An arginine on a helix stood at the edge of a largely hydrophobic site on the target, a YCII-related domain-containing protein. The binder was a nanobody (VHH) of 113 residues. All structures and binding effects described here were computed, and none was measured.

Target sequence: MSLTRSTRQAYLQLARTLKYPSNLSKGRNVSAVDTPVKHEWIVILPDSEGALERRNKARPDHLKALIPRVAAGFWTFGGAVLEETEAPGEYLKVKGSVMLALAESKEQVLQALREDIFHTAGVWDWDKVQVLPFKTGIRKPL

Starting nanobody: QVQLQESGGGLVQAGGSLRLSCAASGNPVSRNSMGWYRQAPGKEREFVAAIFWDGTIVYADSVKGRFTISRDNAKNTVYLQMNSLKPEDTAVYYCASDLEAYWGQGTQVTVSS

Backbone model:
């Protein structure tokens, strides 16, 4: 097996081995063979200074645009970063976003961010964006 | 464990109204995003409406102006008020938590001509 083919086959076989050990001996699975490899990315998005009002105004459009990407499995986690822990009866002072993406490349993630109203309306500080390769170790429901 | 139970479905004539309820346990509706999806026979499940933890509300274009999502934090319940119902609104309606993380069992809504 070539190094490139072996690397991709090893990743796909590991996933199948964890679920279906007999899959190691079967012939080609069309979806598994032809499916591009996706990676996890942690996405850290500090807000620009003074962005809270712009964030609140843009938030309905931002959330509406997220829904199809969540349905597609692109965004697998998302939340607001707070200045301080929430207190009962107080609105939240948001200072940024954190998301997890499942995507083929960093550039696909950056492109999704560039299309987001939080970018185009100047909510996120683009100079401080971080998109880092990530590996989930623990994922527990709340 | 999060559990979601829908109720309020039924048969209604076109132009009529129904109110769906989703009783949640395990997670407070005030701290989680809650939503409604629907699935018509032979079609994929589609988004209907969501209310996010901060109170922000989003609707699918096909229901905007006719449906209203709301929540009652004291009852840990989310509602979908459906007005001006059309036959194309016929579907199984599902409550969901955190967008597509947890699902209820669904409630049938049938809108007759």
């Amino acid at each position: 097996m070539s190094l490139t083919r072996s690397t991709r086959q090893a990743y796909l076989q590991l996933a199948r081995t964890l679920k279906y050990p007999s899959n190691l001996s079967k012939g080609r699975n069309v979806s598994a063979v032809d499916t591009p490899v996706k990676h996890e990315w942690i996405v850290i998005l500090p807000d620009s200074e003074g962005a809270l009002e712009r964030r609140n105004k843009a938030r309905p459009d931002h959330l509406k645009a997220l829904i199809p990407r969540v349905a597609a499995g692109f965004w697998t986690f998302g939340g607001a970063v707070l200045e301080e822990t929430e207190a009962p009866g107080e609105y939240l002072k948001v200072k940024g976003s954190v998301m997890l993406a499942l995507a083929e490349s960093k550039e696909q993630v950056l492109q999704a961010l560039r299309e987001d109203i939080f970018h185009t309306a100047g909510v996120w500080d683009w100079d401080k964006v971080q998109v880092l390769p990530f590996k989930t170790g623990i994922r527990k429901p709340l | 464990q999060v559990q979601l139970q829908e109720s309020g479905g039924g048969l209604v004539q076109a132009g009529g109204s129904l109110r769906l309820s989703c009783a949640a346990s395990g997670n407070p509706v005030s701290r989680n995003s809650m939503g409604w999806y629907r699935q018509a026979p032979g079609k994929e499940r589609e988004f209907v409406a969501a209310i996010f933890w901060d109170g922000t509300i989003v609707y699918a274009d096909s229901v905007k102006g006719r449906f209203t999502i709301s929540r009652d934090n004291a009852k840990n319940t989310v509602y979908l008020q459906m007005n001006s119902l059309k036959p194309e609104d016929t579907a199984v309606y599902y409550c969901a938590s955190d967008l597509e993380a947890y699902w209820g069992q669904g409630t049938q809504v049938t809108v007759s001509s």

Numbering ran sequentially along each chain, without an antibody scheme. The nanobody's CDR2 lay against the target helix bearing Arg59, Leu63 and Ile67, while CDR3 reached Val70, Ala71 and Pro141. In the framework, Phe47 touched target Ile67 and Asp61 formed a salt bridge with target Lys64. Each mutant was made from, and compared with, the best design so far, called the template.

## Mutant W53L

W53L replaced a CDR2 tryptophan that rested on target Ala80 and Leu92. The mutant was a poorer predicted binder and was discarded. Leu53 held no stable contact, and the nanobody shifted, drawing Val58 and Leu99 off target Ile67 and Tyr102 off Pro141. Leucine was probably too small to replace the broad indole ring.

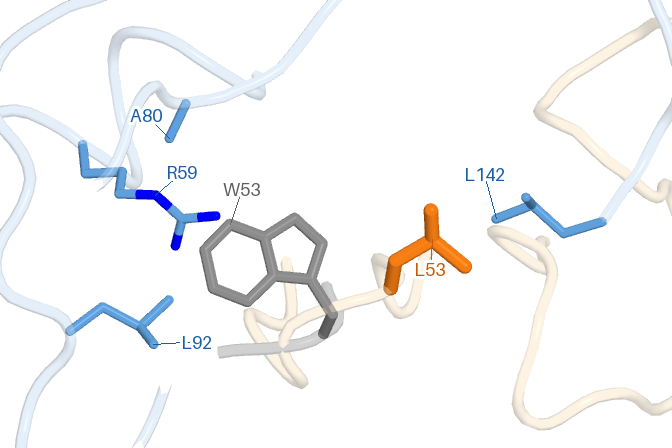
W53L near target Arg59, Ala80, Leu92 and Leu142, with the old side chain gray, the new one orange and target residues blue. These views use one predicted model apiece and draw its polar contacts as dashes; the text counts only contacts that most of the models share.

## Mutant F52E/L99A

F52E altered a CDR2 ring touching target Leu63, and L99A shortened a CDR3 side chain lying against Ile67 and Val70. The pair was far inferior by the score. No reliable binding mode emerged. Placing a charge beside a leucine and removing hydrophobic bulk could each have been responsible.

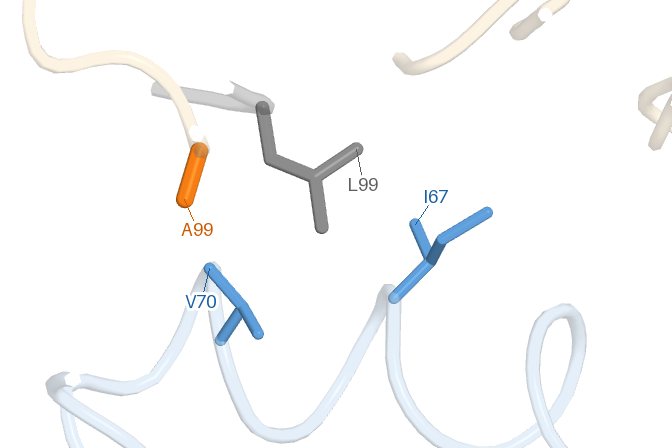
L99A near target Ile67 and Val70, with the mutant overlaid on the template's pose.

## Mutant F52Y/V58A

F52Y added a hydroxyl to the ring on target Leu63, while V58A trimmed a CDR2 valine spanning Leu63, Lys64 and Ile67. A much weaker binder was expected, and the complex could not be modelled with confidence. The hydroxyl may have suited the nonpolar surface poorly, or alanine may have left a gap.

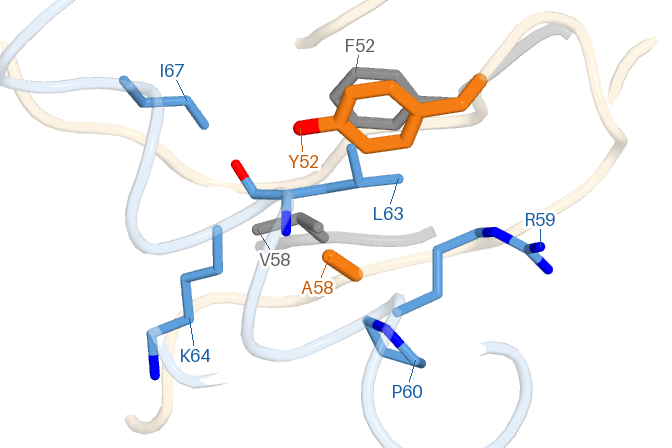
V58A and F52Y near target Arg59, Pro60, Leu63, Lys64 and Ile67.

## Mutant P28T/D54G

P28T changed a CDR1 proline with no lasting target contact. D54G removed a CDR2 aspartate that lay against target Arg59 and formed a salt bridge with it. This mutant was a better predicted binder and became the template. Thr28 made no stable contact and Gly54 only grazed Arg59, but the backbone of nanobody Trp53 gained a hydrogen bond to that arginine. Glycine may have let the loop settle closer, although neither mutation was tested alone.

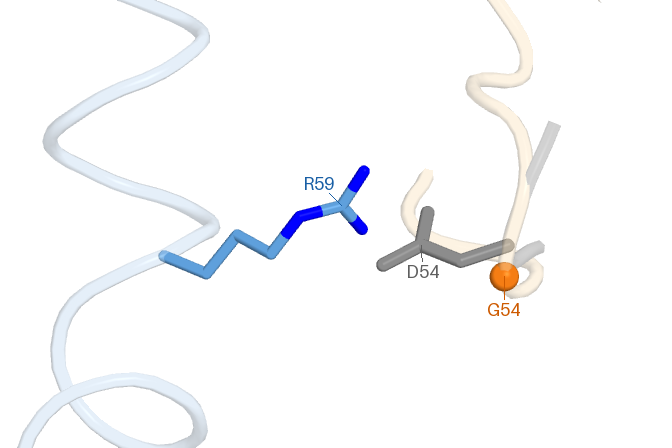
D54G beside target Arg59.

## Mutant Y102G

Y102G removed a CDR3 tyrosine that, in the template, rested on target Pro141 and hydrogen-bonded to the backbone of Leu142. The result was a far poorer predicted binder, with no dependable placement on the target. A side chain reaching the target's C-terminus apparently helped to anchor the nanobody.

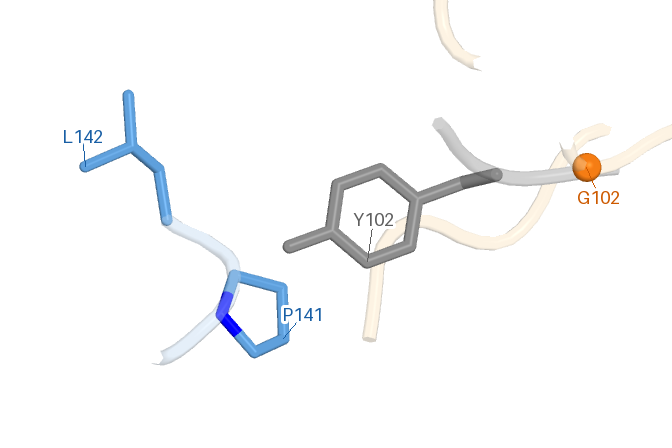
Y102G near target Pro141 and Leu142.

## Mutant E100P

E100P replaced the CDR3 glutamate in contact with target Ala71. By the score, the mutant was inferior. Pro100 had no persistent contact, and its neighbor Leu99 lost target Ile67 and Val70. The constrained backbone of proline probably reshaped this part of the loop.

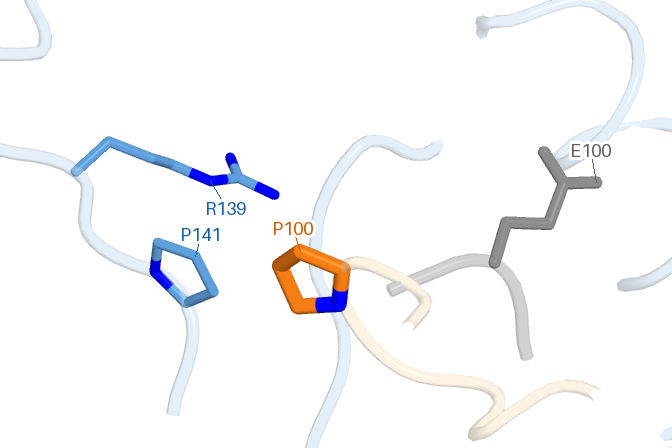
E100P with target Arg139 and Pro141, the template overlaid on the mutant's pose.

## Mutant G54V/L99R

G54V added a branched side chain where glycine brushed target Arg59, and L99R put a charge in place of the leucine on Ile67 and Val70. The mutant was expected to be a much weaker binder. Its position on the target was uncertain. Valine may have strained the CDR2 turn, and arginine was a poor chemical match for the aliphatic patch.

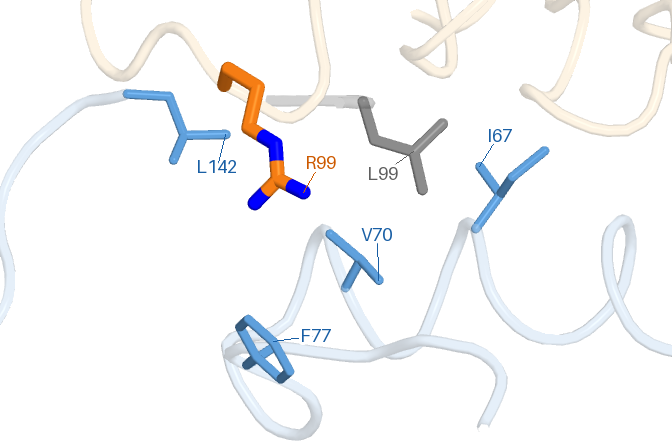
L99R near target Ile67, Val70, Phe77 and Leu142, with the mutant overlaid on the template's pose.

## Mutant G26R/Y102T

G26R changed a CDR1 glycine without stable target contacts, and Y102T shortened the residue touching target Pro141 and Leu142. This combination proved far inferior by the score and gave no credible complex. Threonine, like glycine, may have been too short to reach Pro141, though an effect of Arg26 could not be excluded.

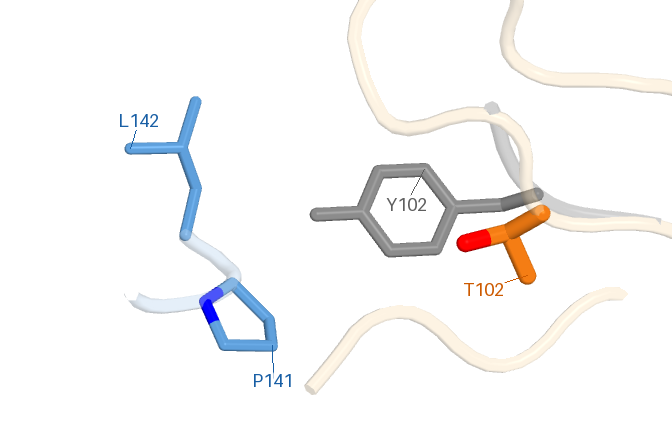
Y102T near target Pro141 and Leu142, with the mutant overlaid on the template's pose.

## Mutant T56V

T56V exchanged a hydroxyl for a methyl group on a CDR2 threonine that touched target Pro60 and Leu63 and, in the template, hydrogen-bonded to Arg59. The mutant was expected to be a stronger binder and was adopted as the template. Val56 gave up the hydrogen bond but stayed against Pro60 and Leu63. A fully nonpolar side chain of the same shape probably suited that surface better.

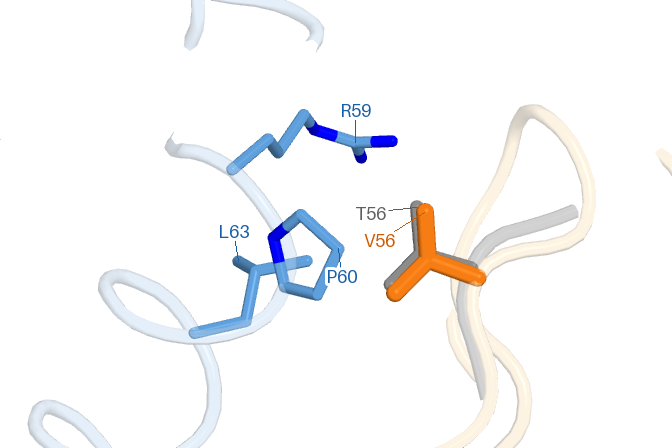
T56V beside target Arg59, Pro60 and Leu63.

## Mutant F52Y/E100L

F52Y was paired with E100L. In the template, Phe52 contacted target Leu63 and Ile67, and Glu100 contacted Val70 and Ala71. Together the mutations gave a much poorer predicted binder. Tyr52 kept only Leu63 and Leu100 only Val70. The nanobody moved, and its Val58 lost Ile67 while Leu99 lost both Ile67 and Val70. Both mutants carrying Tyr52 fared badly, which cast suspicion on the hydroxyl without isolating it.

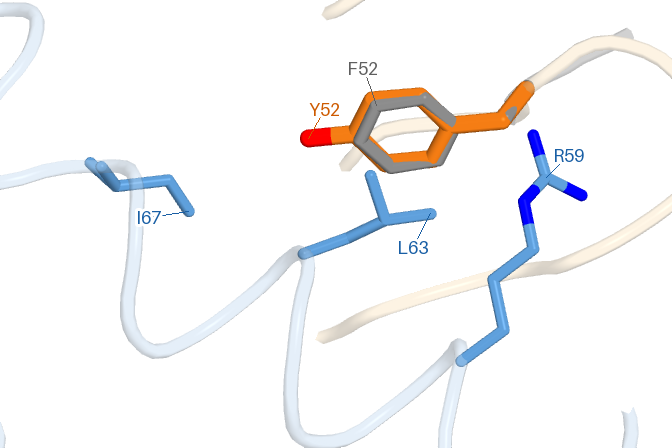
F52Y near target Arg59, Leu63 and Ile67, with the template overlaid on the mutant's pose.

## Mutant D98G/Y102E

D98G removed a CDR3 aspartate with no lasting target contact, and Y102E replaced the tyrosine on target Pro141 and Leu142. The mutant was superior by the score and became the template. Glu102 still lay against Pro141 but lacked the hydrogen bond to Leu142. The nanobody shifted, bringing Trp53 onto target Val94 and Val58 onto Leu63, while its Arg31 lost a salt bridge to target Glu86. Glutamate apparently had enough reach for Pro141, and glycine may have loosened the loop, but their contributions could not be separated.

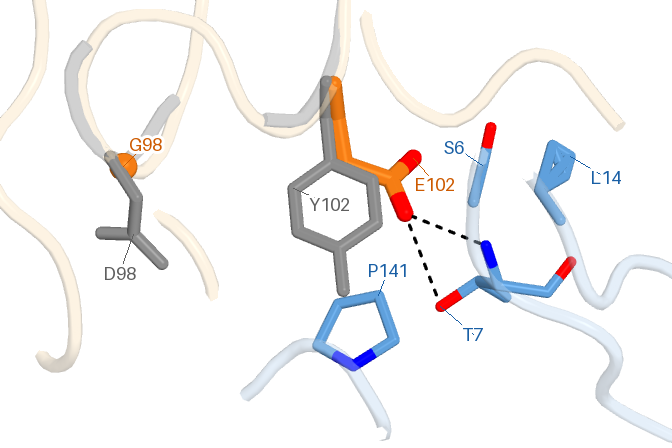
Y102E and D98G with target Ser6, Thr7, Leu14 and Pro141, the template overlaid on the mutant's pose.

## Mutant E100Q

E100Q neutralized the glutamate lying against target Val70 and Ala71. The amide version was a poorer predicted binder. Gln100 touched the same residues, so the contacts did not explain the difference. The negative charge may have helped at longer range.

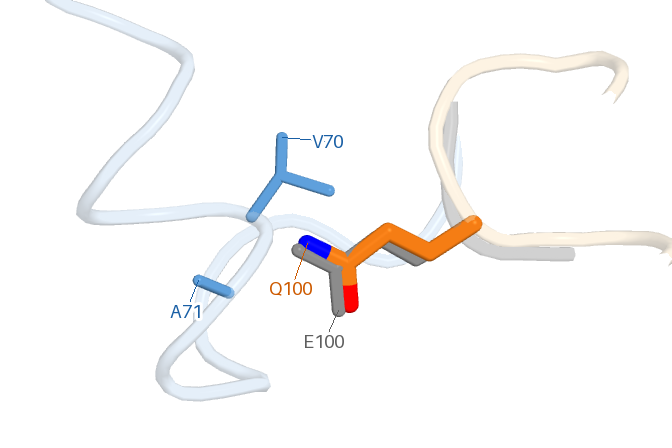
E100Q beside target Val70 and Ala71.

## Mutant Y59W/E100D

Y59W enlarged a CDR2 tyrosine that only skimmed target Lys64, and E100D shortened the glutamate on Val70 and Ala71. This mutant was expected to be a weaker binder. The nanobody shifted, Trp59 remained marginal, and Asp100 scarcely reached Val70 and Ala71. Length therefore seemed to matter at position 100, although the tryptophan may have contributed.

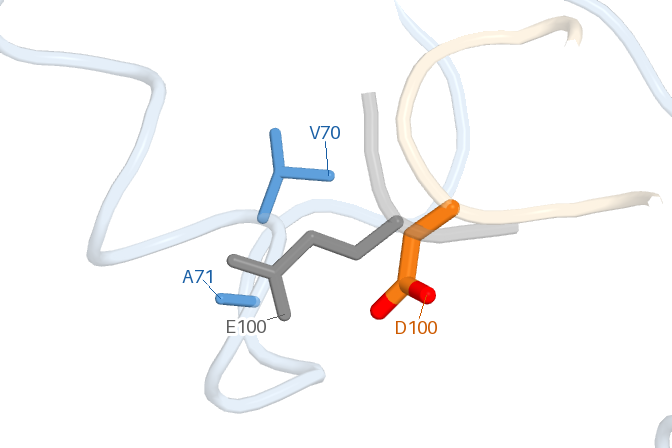
E100D beside target Val70 and Ala71.

## Mutant W53D/V56Y

W53D replaced the tryptophan that now lay against target Arg59, Leu92 and Val94 and hydrogen-bonded to Arg59 through its backbone. V56Y enlarged the valine on Pro60 and Leu63. The score placed the mutant as far inferior. Asp53 lost the tryptophan's contacts and sat near the like charge of target Glu86, whereas Tyr56 kept Pro60 and Leu63 and added Arg59. Lost packing and repulsion at position 53 were the likelier causes.

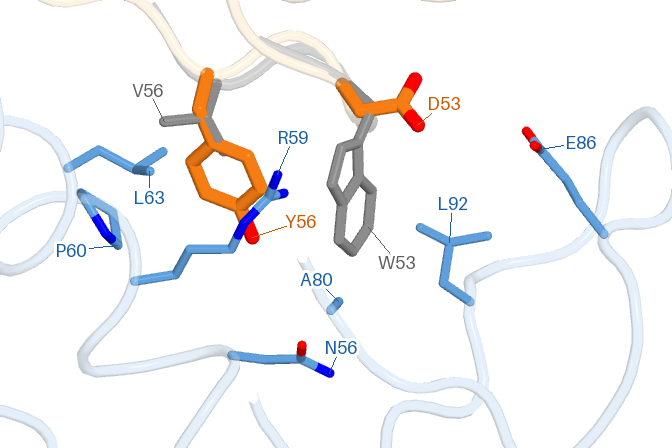
W53D and V56Y near target Asn56, Arg59, Pro60, Leu63, Ala80, Glu86 and Leu92.

## Mutant F52S/W53Y

F52S removed the ring on target Leu63, and W53Y reduced the ring on Arg59, Leu92 and Val94. The outcome was a far poorer predicted binder, for which no trustworthy complex was obtained. Making both neighbors smaller and more polar probably undermined the hydrophobic center of the interface.

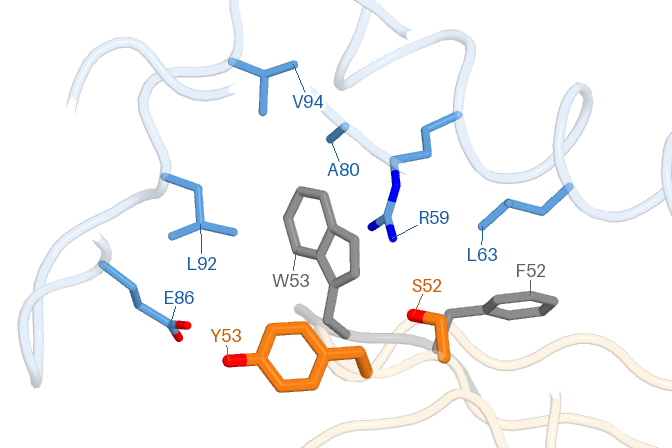
W53Y and F52S near target Arg59, Leu63, Ala80, Glu86, Leu92 and Val94, with the mutant overlaid on the template's pose.

## Final design and target preferences

The best design carried P28T, D54G, T56V, D98G and Y102E. It was a far better predicted binder than the starting nanobody, and its interface was modelled with confidence.

Final nanobody: QVQLQESGGGLVQAGGSLRLSCAASGNTVSRNSMGWYRQAPGKEREFVAAIFWGGVIVYADSVKGRFTISRDNAKNTVYLQMNSLKPEDTAVYYCASGLEAEWGQGTQVTVSS

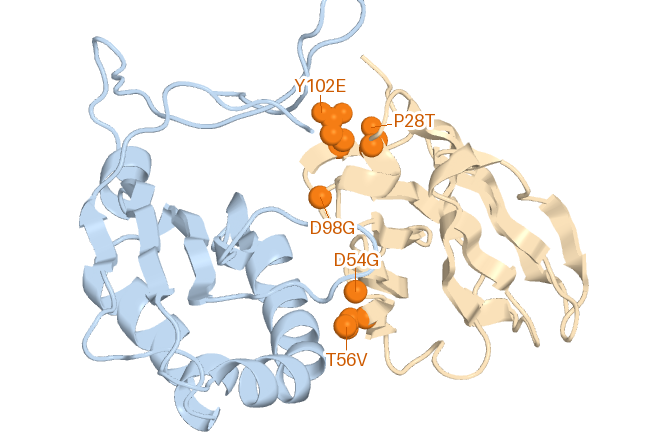
The final complex, with the target pale blue, the nanobody pale orange and side chains differing from the start as orange spheres.

The predictions favored nonpolar coverage of the target helix. Nanobody Phe52, Val56 and Val58 surrounded target Leu63, Val58 and Phe47 covered Ile67, and Leu99 met Val70. Position 53 favored tryptophan, whose large ring lay against target Arg59, Leu92 and Val94, with a backbone hydrogen bond to Arg59 and glycine next to it at 54. At the edges, the preferred residues were glutamate at 100, against Val70 and Ala71, and a side chain at 102 long enough to reach Pro141. The salt bridge from nanobody Asp61 to target Lys64 and the contact of Arg31 with Leu142 were present in the final model but untested.

The predictions argued against smaller residues at 53, especially an acid near target Glu86, against proline or glutamine at 100, and against glycine at 102. On the evidence of paired mutations only, they also disfavored polar residues at 52, alanine at 58, alanine or arginine at 99, aspartate or leucine at 100, and threonine at 102. Individual polar contacts were often dispensable, since every mutant that was carried forward gave up a salt bridge or hydrogen bond.